Substitutions in a minibinder against a FeoA family protein

The target is a FeoA family protein from Aeriscardovia aeriphila.

Target sequence: MFYDVTMKQIQLSDCRRGMRARIQACNLNEEQAIRIGEMGLRPGDTVEILLSSHLFGQVIAHGSERLAIDRKTARSIVVNVLSPTLKTL

Starting binder sequence: NELEEKLEELLEKFEEISEKREEFRKYSKEFVRELLEEFARIARKNAEARSIVAVFILLLKDFLKKEEPSDEEIEDAFDLIRQMGEILAEILRQ

Backbone model:
């Protein structure tokens, strides 16, 4: 009850700056899995959205790496939102 | 910190120029390109900063290729520049 974890499932392209999200495994087709793999991402990985643009895509943190993900690719990646992260700046 | 101060000055100049959007609109790609180059110069000696500026450039690659970006694309690119400046400042503060 106190730990009301949001299991909201959305496209990565709809995530906003400061959110943390987990890449979904169960909704990926083979083409999507290949695209994620080419970027060094795997289903189940947790990422943080560092920058977000409706038109140009996102920059995400994946461990110590930072990746630019264009809009088309971000729309094809489904994630679970784990928690919003508020930036103090 | 000297590099953070240079970044703040750059962002102040960016805001002044962006307020003149009628004059600026047709040169928006050149302005964004030059600003990313300045970010790269400011970040040159900090490995983390260099890495994220390279990622910023990749994100805006398609914008920089457009022959005639729309007003919405220009506004979104400027918003990204603000976000990029904030992240770069955080890295340089360390």
């Amino acid at each position: 009850m106190f730990y009301d974890v949001t299991m909201k499932q959305i496209q990565l392209s709809d995530c906003r700056r400061g959110m943390r999200a987990r890449i979904q495994a169960c909704n990926l087709n083979e083409e999507q899995a290949i695209r994620i793999g080419e970027m060094g991402l795997r289903p189940g990985d947790t990422v943080e959205i560092l920058l977000s643009s409706h038109l140009f895509g996102q920059v995400i943190a994946h461990g110590s790496e930072r990746l630019a993900i264009d809009r088309k690719t971000a729309r094809s990646i489904v994630v679970n939102v784990l928690s919003p992260t508020l930036k103090t700046l | 910190n000297e590099l953070e101060e240079k970044l703040e000055e750059l962002l102040e100049k960016f805001e002044e120029i962006s307020e003149k959007r009628e004059e600026f609109r047709k040169y928006s790609k050149e302005f964004v390109r030059e600003l990313l180059e300045e970010f790269a110069r400011i970040a040159r000696k900090n490995a983390e900063a260099r890495s994220i500026v390279a990622v910023f450039i990749l994100l805006l690659k398609d914008f920089l290729k457009k022959e005639e970006p729309s007003d919405e694309e220009i506004e979104d690119a400027f918003d990204l520049i603000r976000q990029m400046g904030e992240i770069l400042a955080e890295i340089l503060r360390q």

All structures and binding outcomes described here are computed predictions, not measurements.

The first trial makes the substitution I87→E in the binder's third helix. Given this change, the binder will likely bind the target better. I87 rests against the target's L50 and L51, whereas the glutamate gives up those contacts and forms a salt bridge with the target's R17. Meanwhile, the binder's I52 comes into contact with L50. Pairing with the arginine seems to be worth more here than the hydrophobic contact it replaces. The design with E87 becomes the baseline, the best so far and the one on which the next trial builds.

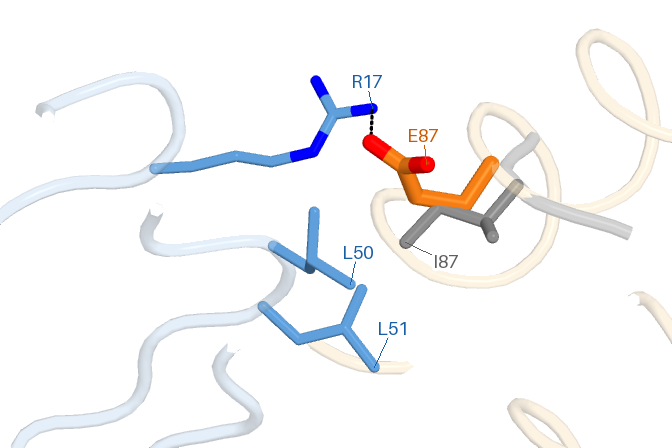
I87→E beside the target's R17, L50 and L51, with the old side chain in gray, the new one in orange and target residues in blue. Throughout, dashed lines are the polar contacts of just the one model drawn; the discussion ignores those that don't recur across predictions.

The second trial makes F63→Q in the second helix. With this substitution, the binder is predicted to grip the target worse. Both side chains touch F56 in a loop of the target, but the binder's E73 loses its contact with the target's L55. A small polar amide probably makes a poorer partner for the target's ring than a broad aromatic face does. The baseline keeps F63.

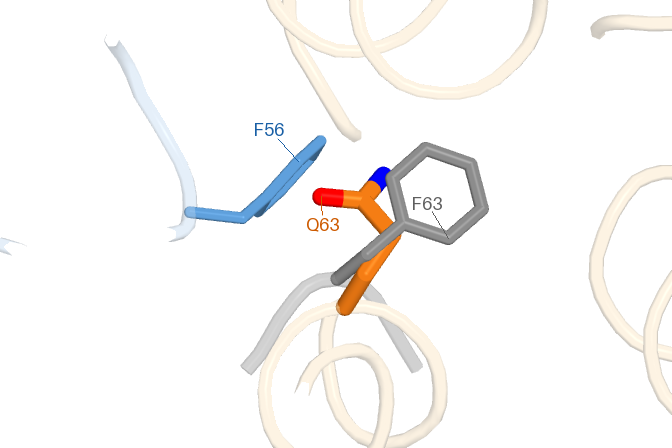
F63→Q with the target's F56.

The third trial combines F56→Y and L59→F, both in the binder's second helix. Relative to the baseline, the pair is expected to make a far poorer binder. In the baseline, the binder's F56 meets the target's L51, and L59 lies across the target's F56, G57 and Q58. After the change, no reliable bound arrangement emerges, so there are no new contacts to inspect. A hydroxyl next to a hydrophobic residue could be costly, and so could a rigid ring in place of leucine, but this trial cannot separate the two. Neither is kept.

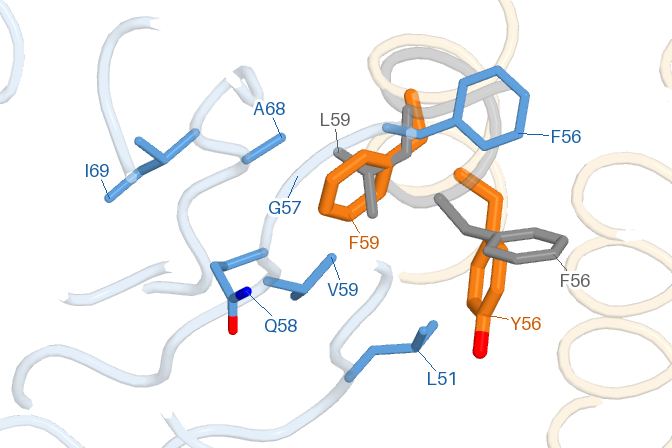
F56→Y and L59→F in the binder, with the target's L51, F56, G57, Q58, V59, A68 and I69.

The fourth trial pairs L60→V in the second helix with Q83→S in the third. The resulting complex is likely much looser than that of the baseline. L60 touches the target's F56, while the shorter valine makes no consistent contact with the target. Q83 lies against the target's R17 and L51 and hydrogen-bonds to the backbone of S52, whereas serine loses that bond and only grazes R17 and L51. The binder's I52 also parts from the target's L50, and its E73 from the target's F56. Both new side chains appear too short for their places, though their shares of the loss are unknown. The baseline stands.

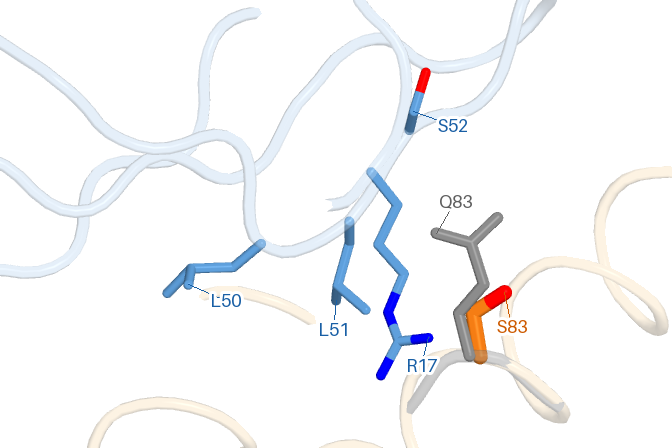
Q83→S with the target's R17, L50, L51 and S52.

The fifth trial makes D76→T in the third helix. Following this substitution, the binder is predicted to bind more weakly. D76 hydrogen-bonds to the target's S53 and to the backbone of L55, and also touches L55 and F56 in the same loop. Threonine still touches those residues but makes neither bond, and the binder shifts on the target.

The shift is felt in the second helix. The binder's E48 loses its salt bridge with the target's R66, and I52 leaves L50 and R66. In exchange, the binder's S51 hydrogen-bonds to R66 and its V55 meets the target's L50 and L51, which apparently does not compensate. Hydrogen bonding from position 76 may help hold the whole binder in register, and D76 stays.

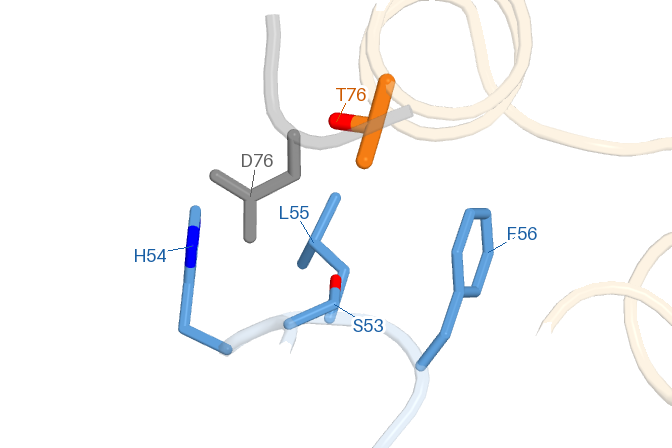
D76→T with the target's S53, H54, L55 and F56.

The sixth trial makes E72→L, early in the third helix. If the binder is given this substitution, it will likely bind about as well as before. E72 lies against the target's L55. A leucine might seem the natural partner for another leucine, but this one only brushes it. Added hydrophobic surface presumably helps little when so little of it meets the target. The baseline is unchanged.

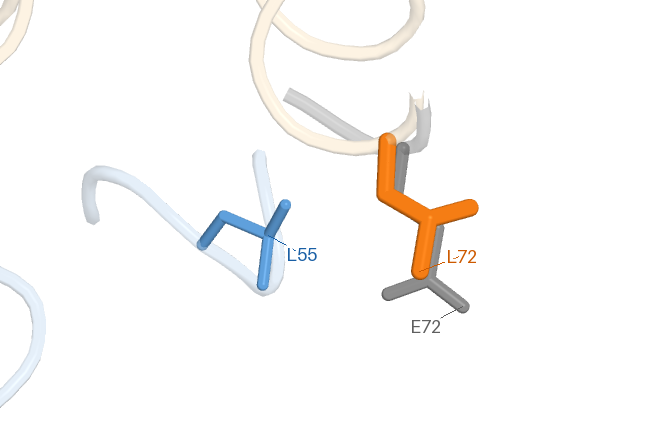
E72→L with the target's L55.

The seventh trial makes V55→A in the second helix. With this substitution, the binder is expected to grip the target better. The valine touches V59, R66 and L67 on the target's strands, and alanine keeps V59 and R66 while giving up L67. The target's R66 also trades its contact with the binder's I52 for one with S51. These contacts alone do not explain the gain. The smaller side chain may let the helix settle more comfortably against the strands, and alanine generally suits a helix better than β-branched valine does. A55 joins E87 in the baseline.

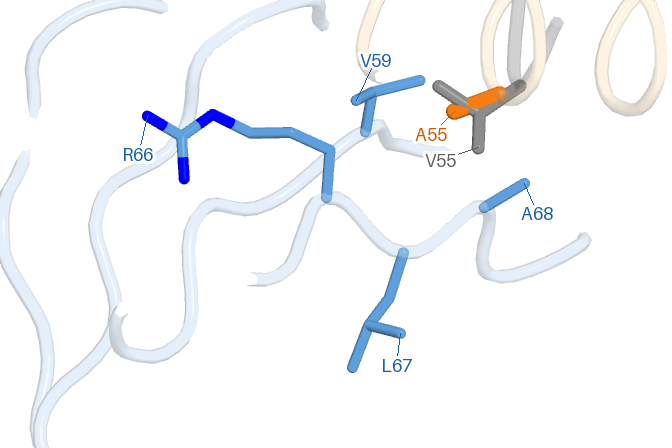
V55→A with the target's V59, R66, L67 and A68.

The eighth trial combines F63→Y in the second helix with E72→L in the third. Relative to the new baseline, these are predicted to give a roughly equivalent binder. Tyrosine meets the target's F56 as phenylalanine does, and L72 again makes only glancing contact with the target's L55. The binder's I52, A55 and A77 pick up contacts with the target's R66, A68 and F56, respectively, with no evident benefit. Unlike glutamine, tyrosine preserves the ring at position 63, which may be why it is tolerated. Neither substitution is carried forward.

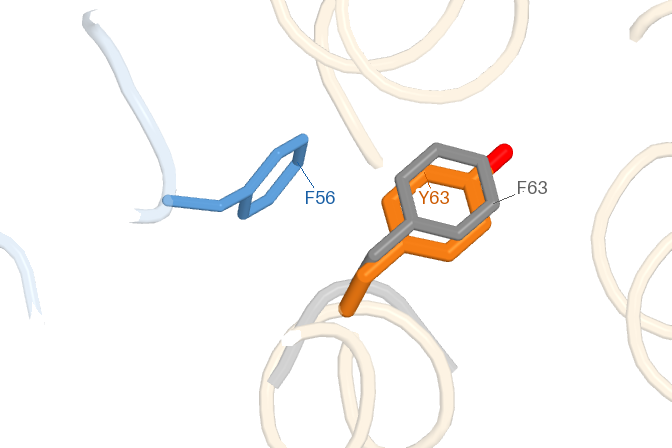
F63→Y with the target's F56.

The ninth trial makes D76→E in the third helix. The complex bearing this substitution is likely little different in strength from the baseline. Glutamate keeps the hydrogen bond to the target's S53 and the contacts with L55 and F56, but loses the bond to the L55 backbone. Set beside the threonine result, this suggests that a carboxylate able to reach S53 is the important feature, and that the backbone bond can be spared. The baseline retains D76.

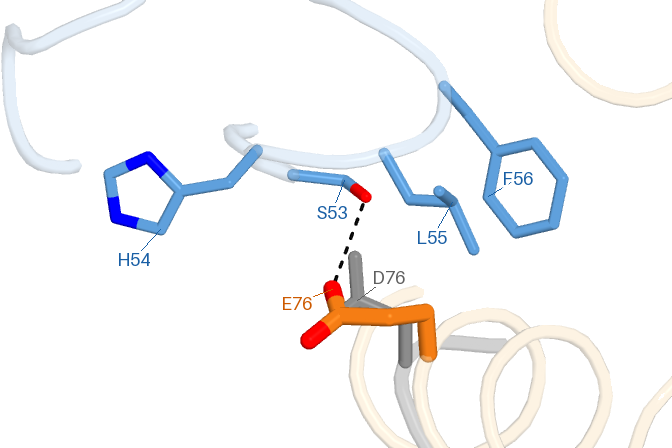
D76→E with the target's S53, H54, L55 and F56.

The tenth trial makes E72→L alone, this time on the baseline containing A55. Following the change, the binder is predicted to bind about as strongly as before. Once more, the leucine only skims the target's L55, which the glutamate rests against. Nearby, the binder's D76 sits more snugly against the target's S53, while its L80 loses touch with the target's F56. Position 72 appears to be peripheral, and E72 remains.

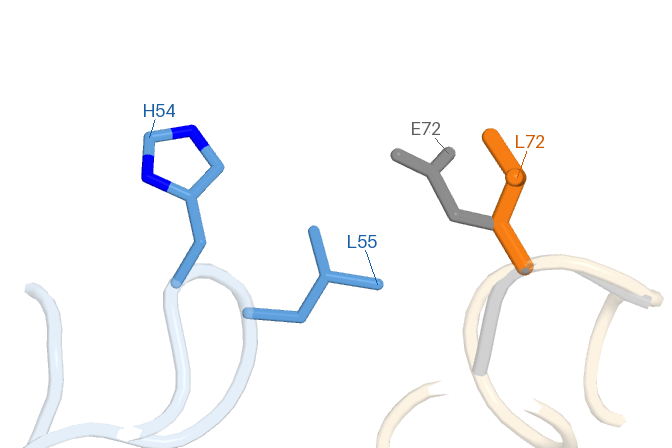
E72→L with the target's H54 and L55.

The eleventh trial makes E86→V in the third helix. Given this substitution, the binder will likely bind much as it did. E86 forms a salt bridge with the target's R17, and valine replaces this with simple contact against the same arginine. Losing a charge pair may cost so little because the binder's neighboring E87 is still there to partner R17. The substitution is not adopted.

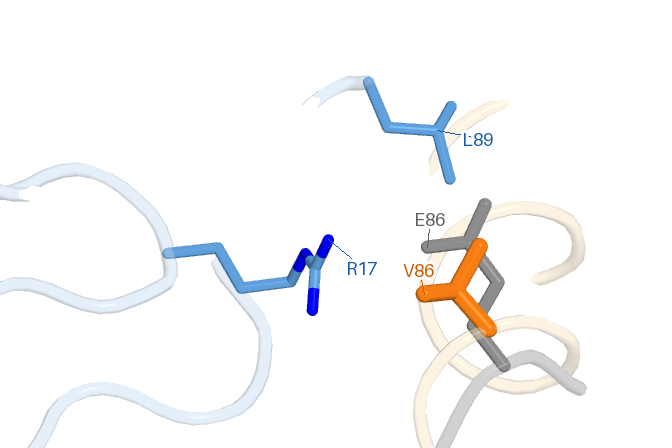
E86→V with the target's R17 and L89.

The twelfth trial makes F63→R in the second helix. With this substitution, the binder is expected to grip the target about the same. Arginine keeps the contact with the target's F56 and adds a hydrogen bond to the backbone of L55, but it also brings a positive charge close to the target's R71. Elsewhere, the binder's D76 loses its own bond to that backbone, and A55 leaves the target's R66. The binder's I52, L59 and L64 gain contacts with the target's R66, A68 and F56, respectively.

These gains and losses seem to cancel. Position 63 evidently need not be aromatic, and arginine's long chain and flat guanidinium group may cover the target's ring in a way that glutamine cannot. F63 stays in the baseline.

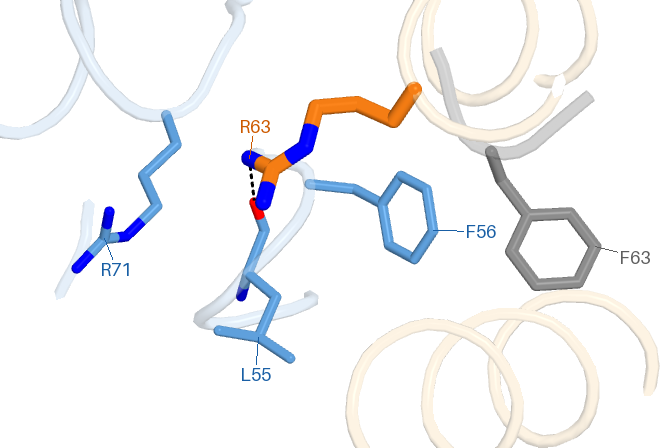
F63→R with the target's L55, F56 and R71.

The thirteenth trial combines E73→D and Q83→A, both in the third helix. Relative to the baseline, they are predicted to make a far poorer binder. E73 normally lies against the target's L55 and F56, while Q83 touches R17 and L51 and bonds to the S52 backbone. The altered binder has no dependable placement on the target. Alanine cannot make glutamine's side-chain hydrogen bond, and this is the second large loss to involve shortening Q83. That casts suspicion on position 83, although another substitution is present each time. Both changes are discarded.

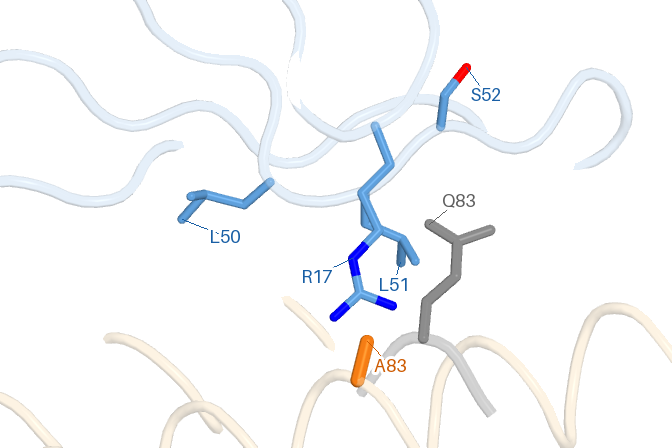
Q83→A with the target's R17, L50, L51 and S52.

The fourteenth trial makes L59→W in the second helix. The complex with this binder is likely far looser than the baseline. Leucine fits against the target's F56, G57 and Q58, but with tryptophan the prediction settles on no trustworthy complex. Since glycine has no side chain, the binder here lies close to the target's backbone, which probably leaves no room for a large ring. Crowding could also account for the earlier result with L59→F, though that substitution is never tried alone. L59 is retained.

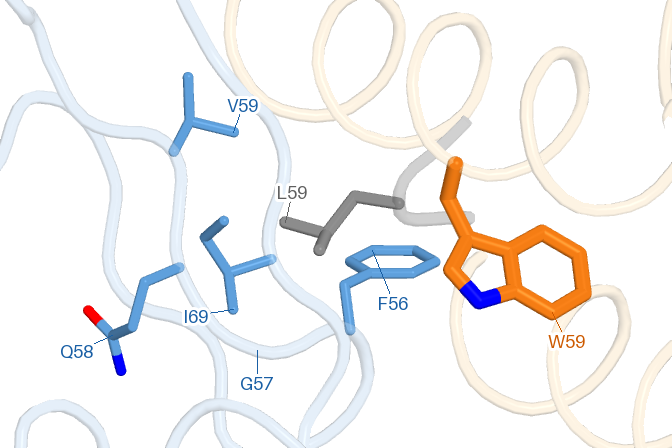
L59→W with the target's F56, G57, Q58, V59 and I69.

The fifteenth trial pairs F56→L in the binder's second helix with A89→L in its third. Following these substitutions, the binder is predicted to bind more strongly. The leucine at position 56 touches the target's L51, as the phenylalanine does, while position 89 has no lasting target contact before or after. The binder's I52 regains the target's R66, and A55 moves its contact from R66 to A68. A smaller side chain at 56 may fit the strand surface better, or L89 may help indirectly through the binder's own structure. The trial does not tell these apart, and both substitutions enter the baseline.

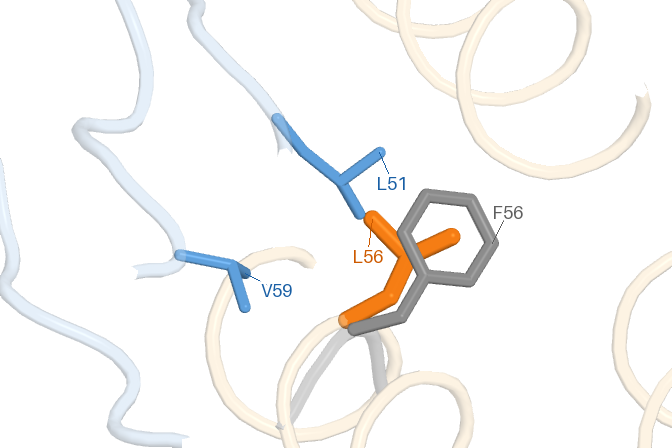
F56→L in the binder, with the target's L51 and V59.

The sixteenth trial makes L60→F in the second helix. If the binder is given this substitution, it will likely bind no differently. Either side chain reaches the target's F56. Around it, the binder's L58, L59 and A77 gain contacts with the target's A68, V59 and F56, respectively. However, L59 loses the target's F56, and E73 loses both L55 and F56. The larger ring seems to redistribute contact without improving the overall fit, so the baseline keeps L60.

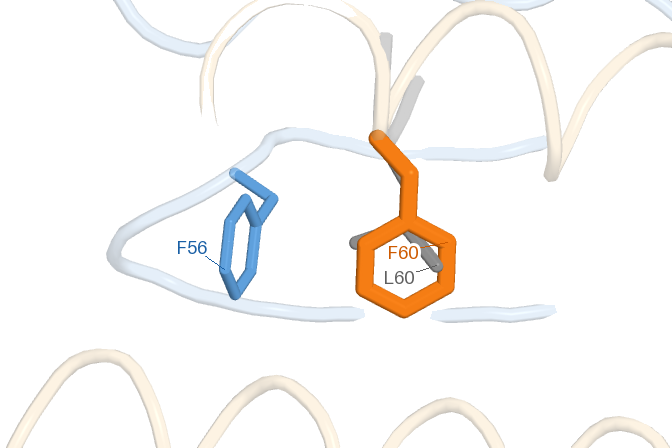
L60→F with the target's F56.

The seventeenth trial makes A77→F in the third helix. With this substitution, the binder is expected to grip the target worse. Alanine is at the very edge of contact with the target's F56, and phenylalanine engages it no better. The binder's M84 and E87 even gain contacts, with the target's L51 and L50, so the contacts do not account for the loss. One possibility is that the ring crowds the binder's own helices. A77 stays.

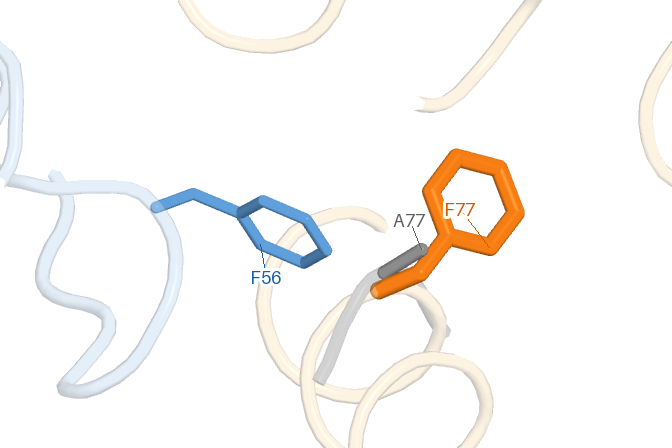
A77→F with the target's F56.

The eighteenth trial makes E73→H in the third helix. Relative to the baseline, this is predicted to give an equivalent binder. Histidine lies against the target's L55 and F56 just as glutamate does, and the binder's A77 comes into contact with that F56 as well. Position 73 seems to supply surface for the loop to rest on, with no particular need for a negative charge. The baseline is unchanged.

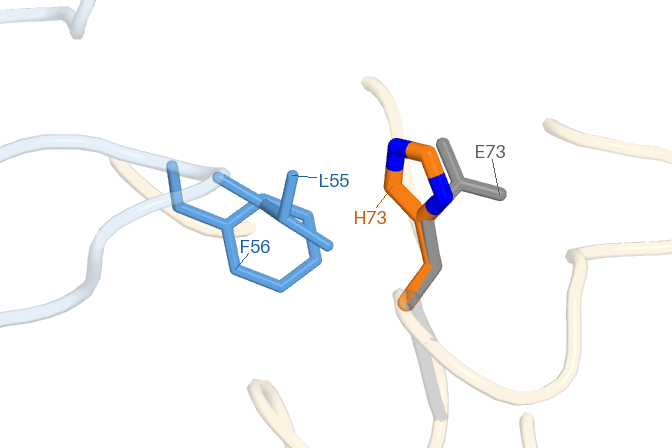
E73→H with the target's L55 and F56.

The best design overall is the one from the fifteenth trial, carrying V55→A, F56→L, I87→E and A89→L. It is predicted to bind far better than the starting design, and its interface is modelled with confidence.

Final binder sequence: NELEEKLEELLEKFEEISEKREEFRKYSKEFVRELLEEFARIARKNAEARSIVAALILLLKDFLKKEEPSDEEIEDAFDLIRQMGEELLEILRQ

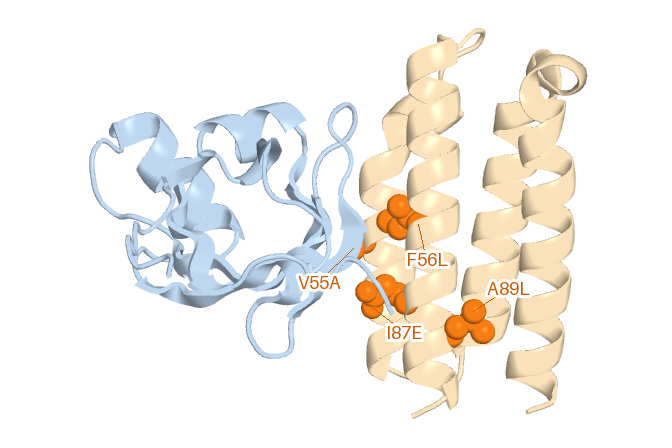
The whole final complex, with the target in pale blue, the binder in pale orange and the side chains that differ from the start as orange spheres.

Against this target's strands, the predictions favor modest side chains on the binder's second helix. Alanine at 55 faces the target's V59 and A68, leucine at 56 meets L51 (a change tested only together with L89), and leucine at 59 lies over G57 and Q58. Beside them, the binder's I52 touches the target's L50, L51 and R66, and E48 pairs with R66.

Around the target's loop from S53 to G57, the predictions favor a carboxylate at binder position 76 to bond with S53, and good coverage of the target's F56. Leucine or phenylalanine serves at 60, and phenylalanine, tyrosine or arginine at 63, while positions 72 and 73 tolerate some change. Near the target's R17, they favor glutamate at 87, which may make the one at 86 dispensable, and keeping glutamine at 83 to reach the S52 backbone.

The substitutions to avoid, by these predictions, are large rings at 59 and 77, threonine at 76 and glutamine at 63. Shortening 60, 73 or 83 and placing tyrosine at 56 also call for caution, although each is seen only as part of a pair.